Q: Which surface of the target does the binder cover?

A: The target is a MarR family transcriptional regulator from the Terrabacteria group. The binder, a 79-residue minibinder with three helices, covers a mostly helical surface where hydrophobic patches mix with acidic side chains, along with an adjoining loop. Structures and outcomes here are computed rather than measured, with each replacement judged by how a model rates the predicted interface.

Q: The target sequence is: MLREIGLFPGQEILLFQLWDQDAQSQNSLGRALRLDHSTVAKSVKRLEEAGLVSRSRSKEDGRVTLVSLTDAGRALQEQVTDVWRSVEEATTECLTQEEMQTLTQLALKVAANADRHLK

The starting binder is: PPPAPPSMYVLILVVGIVAAERLSRRLRRAAEEGPEERRREERRYRDALWQFATALRAAQEGRPGRARAAVGRIIQLAL

Modelled complex:
Amino acid sequence: MLREIGLFPGQEILLFQLWDQDAQSQNSLGRALRLDHSTVAKSVKRLEEAGLVSRSRSKEDGRVTLVSLTDAGRALQEQVTDVWRSVEEATTECLTQEEMQTLTQLALKVAANADRHLK
Amino acid sequence: PPPAPPSMYVLILVVGIVAAERLSRRLRRAAEEGPEERRREERRYRDALWQFATALRAAQEGRPGRARAAVGRIIQLAL
């Protein structure tokens, strides 16, 4: 499924991060995804070689490398999101509406508890 | 932005449960191999838990891209 879009497995997590917030530093991407610096750098390089992102220097700090979406990278958002949405819907199609509502409410309770514990 | 749809929350829970199962098995095996392997697998487990909590929070905040990035990372850590 991801190969039909031209993405290698795992590359979409960096794109999802940038679609949420573009123009992030490589360090910011690593912190968000719990990836070490060399792994982030390799993944960003692969995405740049594919024409989906570009690297630039931060105007605020020239030692900081910013990663930004290209037009091609921005254009993939809808297509990749549709693939993920389809998986999300397919994984839940065996559930009744009542079961979906129950799991959703339980997930929201877990989310509220997790926020308290991570503080 | 509106909160994520129910299907996203359910996916986060399912991925989290499956990943916890796999990472627990990896950690038990790593404990038999030595302290360095154990520490590496403990870090993977902790990172996956962090991503799980982040995914739930991002879904609630109406940030589906961040949630999906976190889910993808959990899957990557569990493999």
């Amino acid at each position: 499924m991801l190969r039909e879009i031209g993405l290698f497995p795992g590359q979409e997590i960096l794109l999802f991060q940038l679609w949420d917030q573009d123009a992030q530093s490589q360090n910011s991407l690593g912190r968000a995804l719990r990836l070490d610096h060399s792994t982030v750098a390799k993944s960003v390089k692969r995405l740049e070689e594919a024409g989906l992102v570009s690297r630039s220097r931060s105007k605020e700090d020239g030692r900081v490398t910013l990663v930004s979406l290209t037009d091609a990278g921005r254009a993939l958002q809808e297509q990749v999101t549709d693939v993920w949405r389809s998986v999300e819907e397919a994984t839940t199609e065996c559930l009744t509406q009542e079961e979906m509502q129950t799991l959703t409410q339980l997930a929201l309770k877990v989310a509220a508890n997790a926020d308290r514990h991570l503080k | 932005p509106p909160p994520a749809p129910p299907s996203m929350y359910v996916l986060i829970l399912v991925v989290g449960i499956v990943a916890a199962e796999r990472l627990s098995r990896r950690l038990r095996r790593a404990a038999e191999e030595g302290p360095e392997e154990r520490r590496r697998e403990e870090r993977r487990y902790r990172d996956a838990l962090w991503q799980f909590a982040t995914a739930l929070r991002a879904a609630q905040e109406g940030r589906p891209g961040r949630a999906r990035a976190a889910v993808g990372r959990i899957i990557q850590l569990a493999l």

How do they fit together?

A: Binder helix 1 lies against the target's later helices, from W84 to L108. Helix 2 spans target A32 to R34 and also reaches V110 and A111. Helix 3 covers target I13, F16 and W84, and its arginines hydrogen-bond to the target backbone from A32 to R34.

Q: What does R73→Q do in the first round?

A: It ranks far worse than the start. Binder R73, in helix 3, rests against target I13, L33 and L35 and hydrogen-bonds to the backbone of L33 and R34. Shorter, uncharged glutamine may be unable to do the same, but the variant has no reliable placement to inspect.

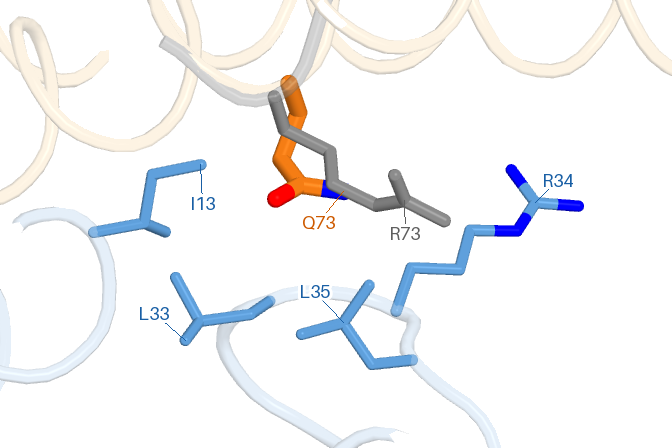
Binder R73→Q, with the old side chain in gray, the new one in orange, and target I13, L33, R34 and L35 in blue. Here and below, any dashes link polar atoms that lie close in one sampled model; only those that persist from model to model count as bonds in the text.

Q: And D47→A + R66→K?

A: The predicted effect is strongly negative. D47 in binder helix 2 forms a salt bridge with target R34, while R66 in helix 3 hydrogen-bonds to target Q17 and the A32 backbone. Alanine has no charge, and lysine lacks arginine's broad hydrogen-bonding group. The new complex is uncertain, and either loss could matter.

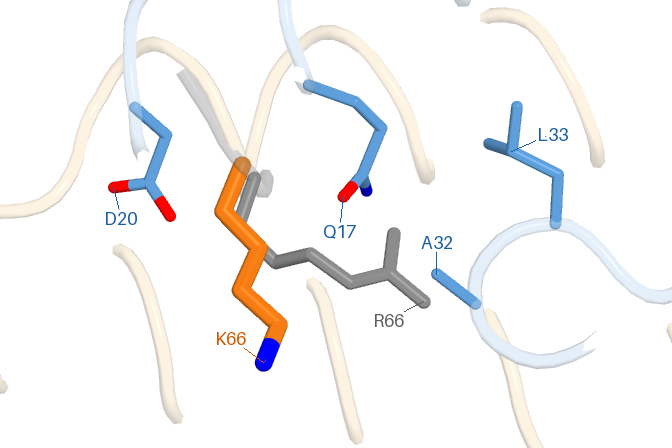
Binder R66→K beside target Q17, D20, A32 and L33.

Q: How about R66→F + R73→K?

A: This pair underperforms badly in silico. Phenylalanine cannot supply the side-chain hydrogen bonds of binder R66, and lysine keeps the charge of R73 without its geometry. No dependable arrangement emerges, so the start remains the running best.

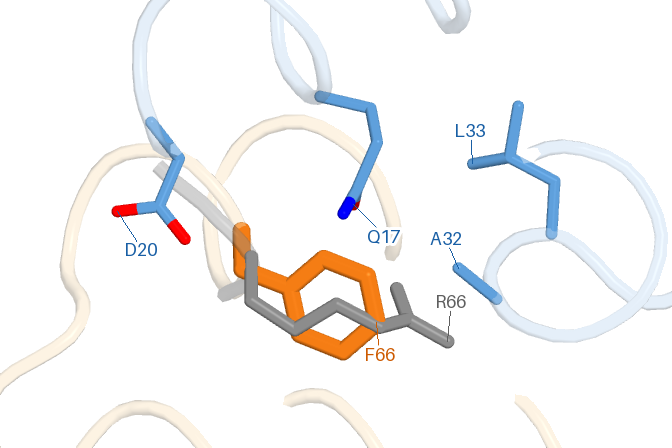
Binder R66→F with target Q17, D20, A32 and L33.

Q: What comes of L13→M + Q76→M?

A: It ranks about the same and is not kept. In binder helix 1, methionine meets target A107 just as leucine does. In helix 3, M76 sits more snugly against target G10 and I13 than glutamine, with no net benefit for the pair.

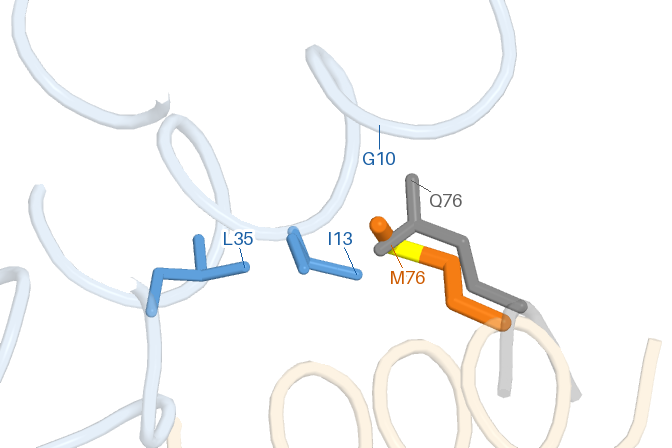
Binder Q76→M near target G10, I13 and L35.

Q: What about R73→N?

A: It is predicted to be very harmful. The binder cannot be placed with confidence. Asparagine is shorter still than glutamine, and both results suggest that gripping the target backbone at L33 and R34 takes arginine's reach and charged tip.

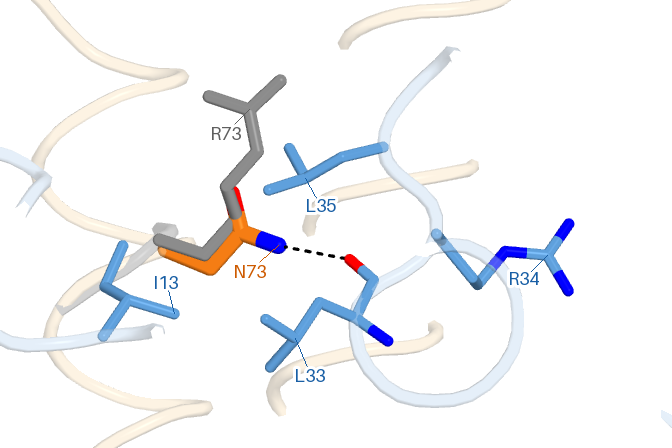
Binder R73→N beside target I13, L33, R34 and L35.

Q: How does R63→K + A69→S + R73→F fare?

A: It ranks far worse. In the running best, binder loop residue R63 pairs with target D20, and A69 in helix 3 touches target F16. Losing binder R73 again is a plausible cause, though the replacements are not separated and their new contacts are unresolved.

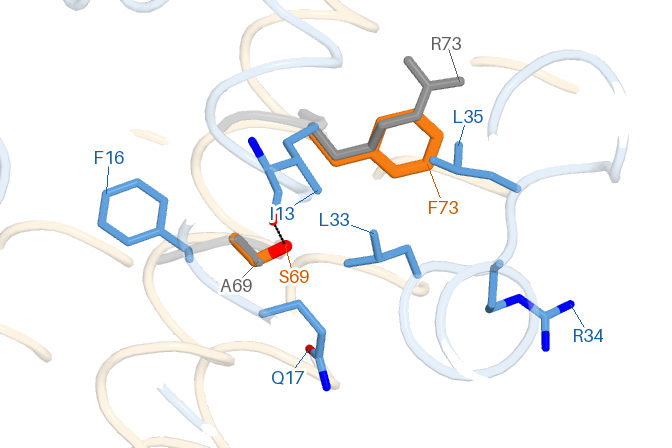
Binder R73→F and A69→S among target I13, F16, Q17, L33, R34 and L35.

Q: What happens with G65→N?

A: It outperforms the start by a wide margin in silico and becomes the running best. Glycine in binder helix 3 only grazes target F16 and D20, whereas asparagine settles against both and against W19. A side chain here probably fills unused space. In helix 1, binder V10 also gains contact with target L95, and binder L13 with target L103.

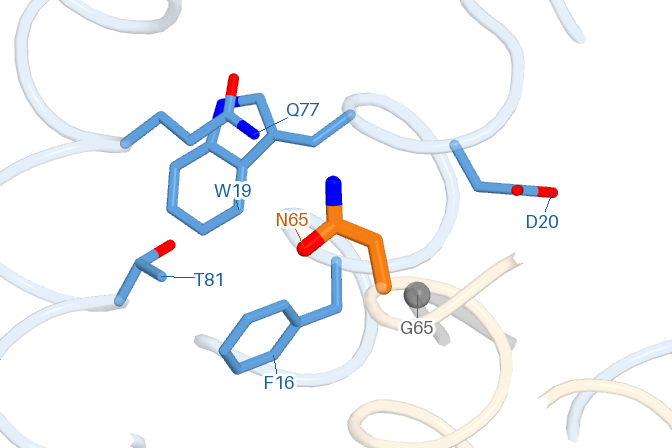
Binder G65→N with target F16, W19, D20, Q77 and T81.

Q: On that design, what does Y9→F + L11→F do?

A: The predicted effect is positive, and both helix 1 replacements are carried forward. Binder F9 keeps tyrosine's contact with target T104 and adds L108. Binder F11 keeps leucine's contacts with target W84 and E88 and extends to V87 and T91. Broader nonpolar coverage may explain the gain, though neither replacement can take sole credit. Meanwhile, binder S7 shifts from target E88 to E89, and binder F52 leaves target V110.

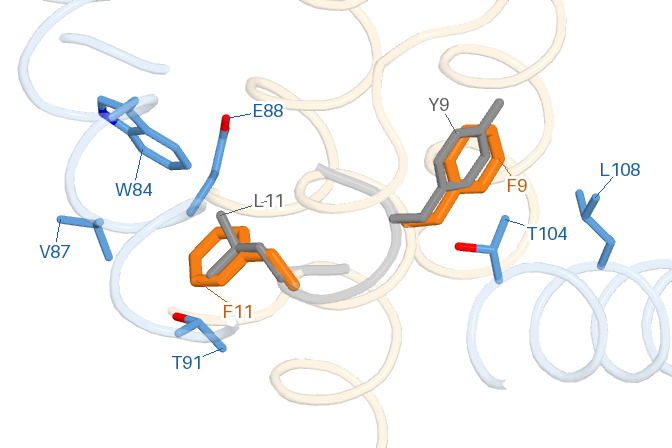
Binder Y9→F and L11→F against target W84, V87, E88, T91, T104 and L108.

Q: And Q51→L?

A: It is predicted to be harmless, but brings no gain and is dropped. Glutamine in binder helix 2 hydrogen-bonds to the backbone of target A32 and L33, while leucine simply leans on L33. Those bonds seem dispensable, or nonpolar contact makes up for them.

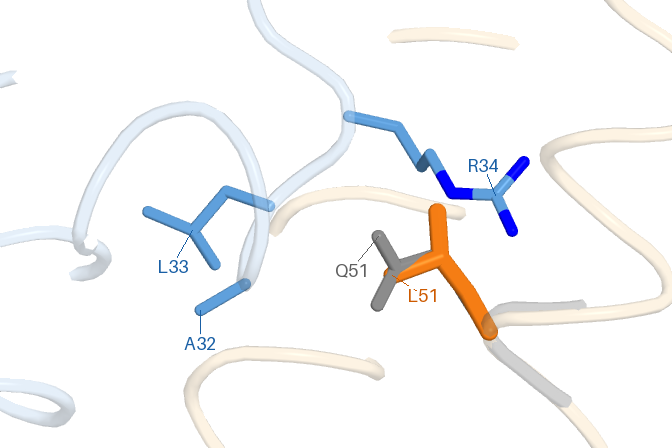
Binder Q51→L beside target A32, L33 and R34.

Q: What does the round with Q60→N show?

A: The ranking hardly moves, so Q60 stays. At this position in binder helix 2, the shorter amide turns a glancing contact with target L108 into a fuller one, to no evident advantage.

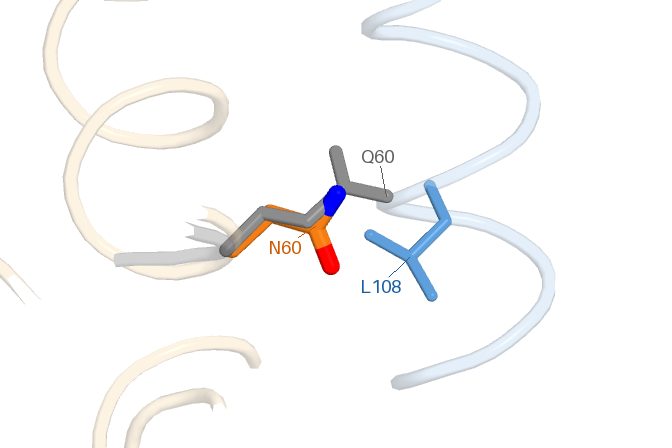
Binder Q60→N next to target L108.

Q: How about R44→K?

A: The predicted effect is neutral, and the running best stands. Neither side chain at this binder helix 2 position has a lasting contact with the target, and the charge is conserved.

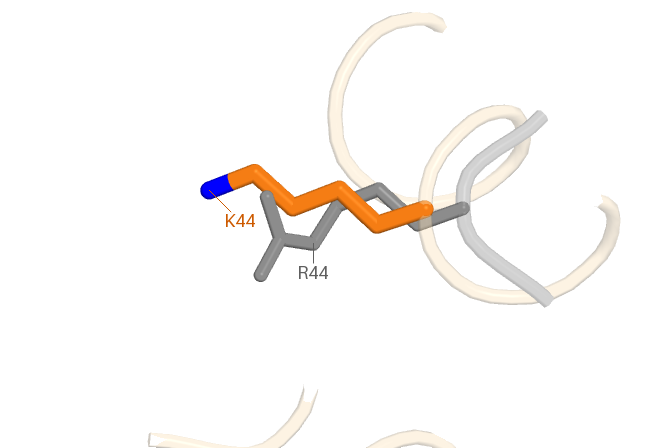
Binder R44→K, with no target residue near enough to draw.

Q: What follows from W50→H?

A: It ranks about level and is not adopted. The smaller ring in binder helix 2 still lies against target R34 and also meets L118, while binder Q51 loses its hydrogen bond to the target L33 backbone. Tryptophan's bulk appears unnecessary.

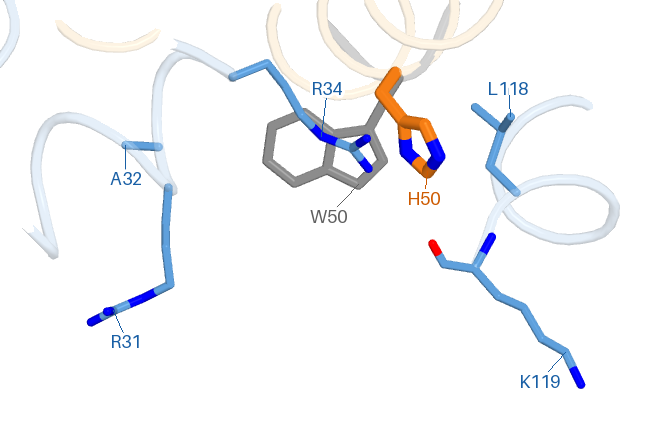
Binder W50→H with target R31, A32, R34, L118 and K119.

Q: And W50→H + T54→D + L56→V?

A: This helix 2 combination is predicted to be helpful and becomes the running best. Binder H50 again meets target R34 and L118. D54 brushes target A32, where threonine has no steady partner, and the smaller, branched V56 trades target A107 for L108 while keeping A111. Binder F52 regains target V110, and binder Q60 meets target L108. Since histidine alone is neutral, the gain probably needs one or both of the other replacements, perhaps through a closer seating of the helix.

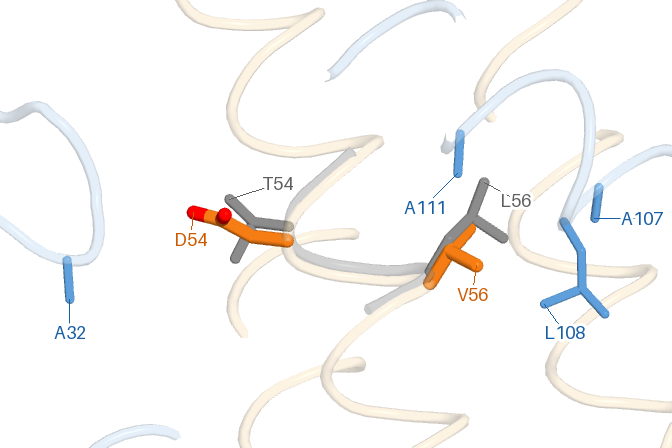
Binder L56→V and T54→D near target A32, A107, L108 and A111.

Q: From there, what does F11→L + N65→S + G72→L do?

A: It ranks far worse. Binder L11 gives up target V87 and T91, while S65 retains target F16, W19 and D20. In helix 3, G72 only skims target I13 and W84, but leucine presses on those and on E12 and F16. Binder R66 also loses its hydrogen bond to target Q17. Crowding at binder position 72 and the missing ring at 11 are both plausible causes.

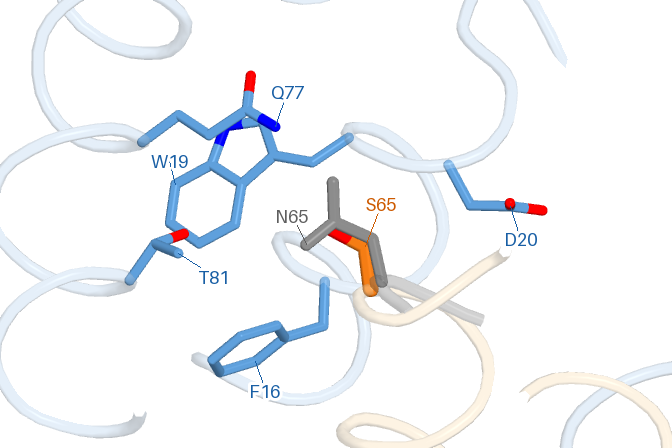
Binder N65→S among target F16, W19, D20, Q77 and T81.

Q: What about Q51→R + A69→F + G72→R?

A: The set underperforms heavily in silico. Binder R51 loses glutamine's hold on target A32 and L33. F69 keeps target F16 but leaves Q17 for P9, E12 and I13, and R72 forms a salt bridge with target E12. New hydrogen bonds reach target D20, yet the bridge from binder D47 to target R34 disappears. Bulk on this face of helix 3 may displace the binder, costing more than the added contacts return.

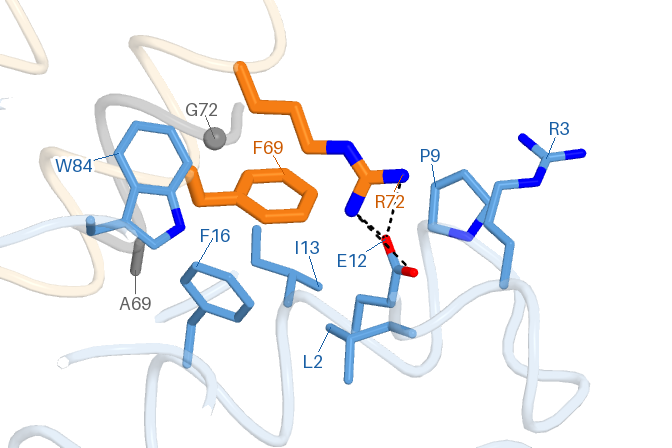
Binder A69→F and G72→R with target P9, E12, I13, F16 and W84.

Q: How does F11→R fare?

A: Its predicted effect is large and negative. Arginine leaves target W84, V87 and T91 to lie along E88, E89, T92 and M100, hydrogen-bonding to T92. Helix 1 shifts, with binder P6 losing target M100 and binder F9 losing target T104. A charged group likely suits the ring's largely nonpolar site poorly, even with glutamates nearby.

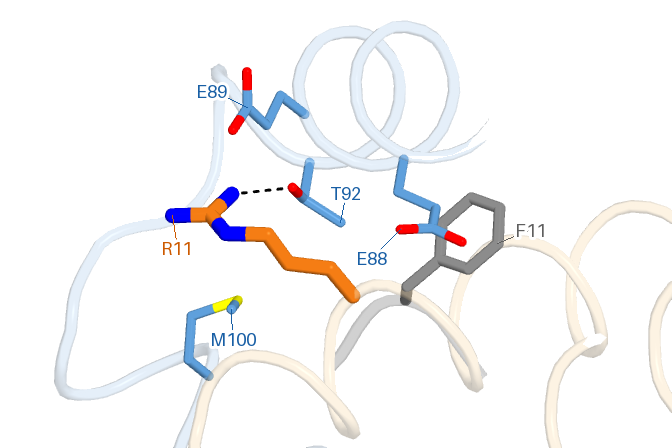
Binder F11→R, with the old binder laid onto the new pose, beside target E88, E89, T92 and M100.

Q: And L13→P + R63→K + R66→E?

A: Together they are predicted to be severely harmful. Binder P13 still touches target A107, though proline tends to disrupt helices. K63 loses the salt bridge to target D20. E66 loses the hydrogen bonds to target Q17 and A32 and scarcely reaches D20, which may repel it. The bridge from binder D47 to target R34 goes too. Any of these replacements could contribute, and none is kept.

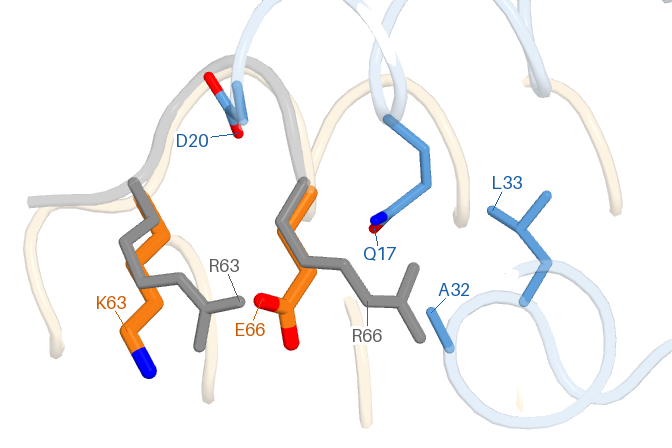
Binder R66→E and R63→K near target Q17, D20, A32 and L33.

Q: What does N65→S do by itself?

A: It ranks about the same, so N65 stays. Serine covers target F16, W19 and D20 as asparagine does, suggesting that a small polar side chain suffices. The earlier drop involving this replacement therefore more likely comes from F11→L, G72→L or both.

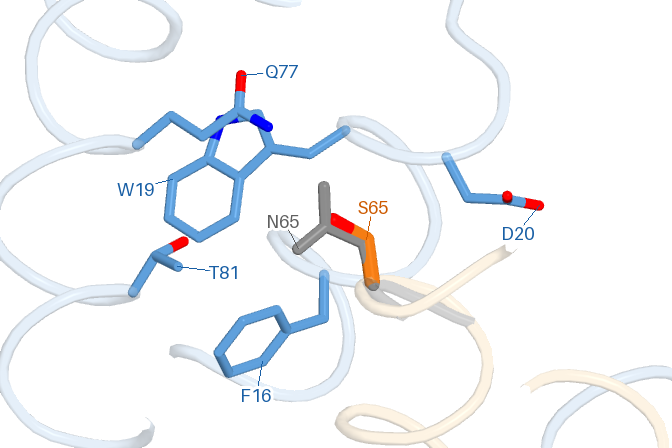
Binder N65→S beside target F16, W19, D20, Q77 and T81.

Q: Which design is best overall?

A: The one carrying Y9→F + L11→F + W50→H + T54→D + L56→V + G65→N. It ranks far better than the start, and its interface is predicted with confidence.

Its sequence is: PPPAPPSMFVFILVVGIVAAERLSRRLRRAAEEGPEERRREERRYRDALHQFADAVRAAQEGRPNRARAAVGRIIQLAL

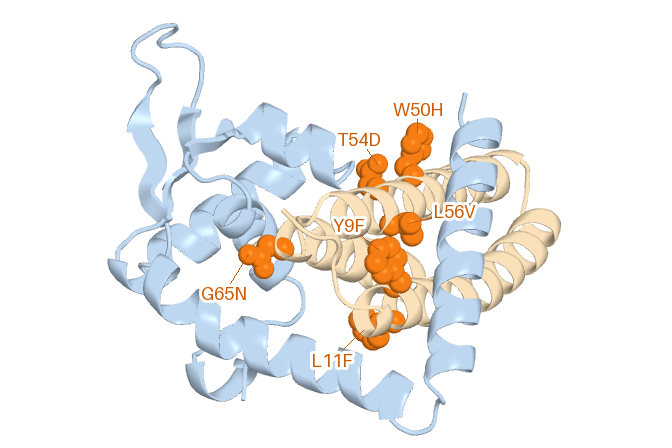
The whole final complex, with the target in pale blue, the binder in pale orange and side chains that differ from the start as orange spheres.

Q: What does this target want from a binder?

A: The predictions favor a small polar side chain, asparagine or serine, at binder position 65 against target F16, W19 and D20, and arginine at 73 for the backbone of target L33 and R34. They also favor phenylalanine at binder position 11, against target W84, V87 and T91.

With less direct support, they favor keeping binder R66 for target Q17 and A32, binder R63 for target D20, and binder D47 for target R34. Nonpolar side chains at binder positions 9, 10, 13, 52 and 56 cover the target helix from L103 to A111, while binder positions 44, 50, 51 and 60 tolerate some variation.

They disfavor glycine at binder position 65, arginine at 11 and the loss of R73. Judging only from combined replacements, it is also best to avoid an acid at 66, proline at 13 and bulky side chains at 69 and 72, where helix 3 lies close to the target.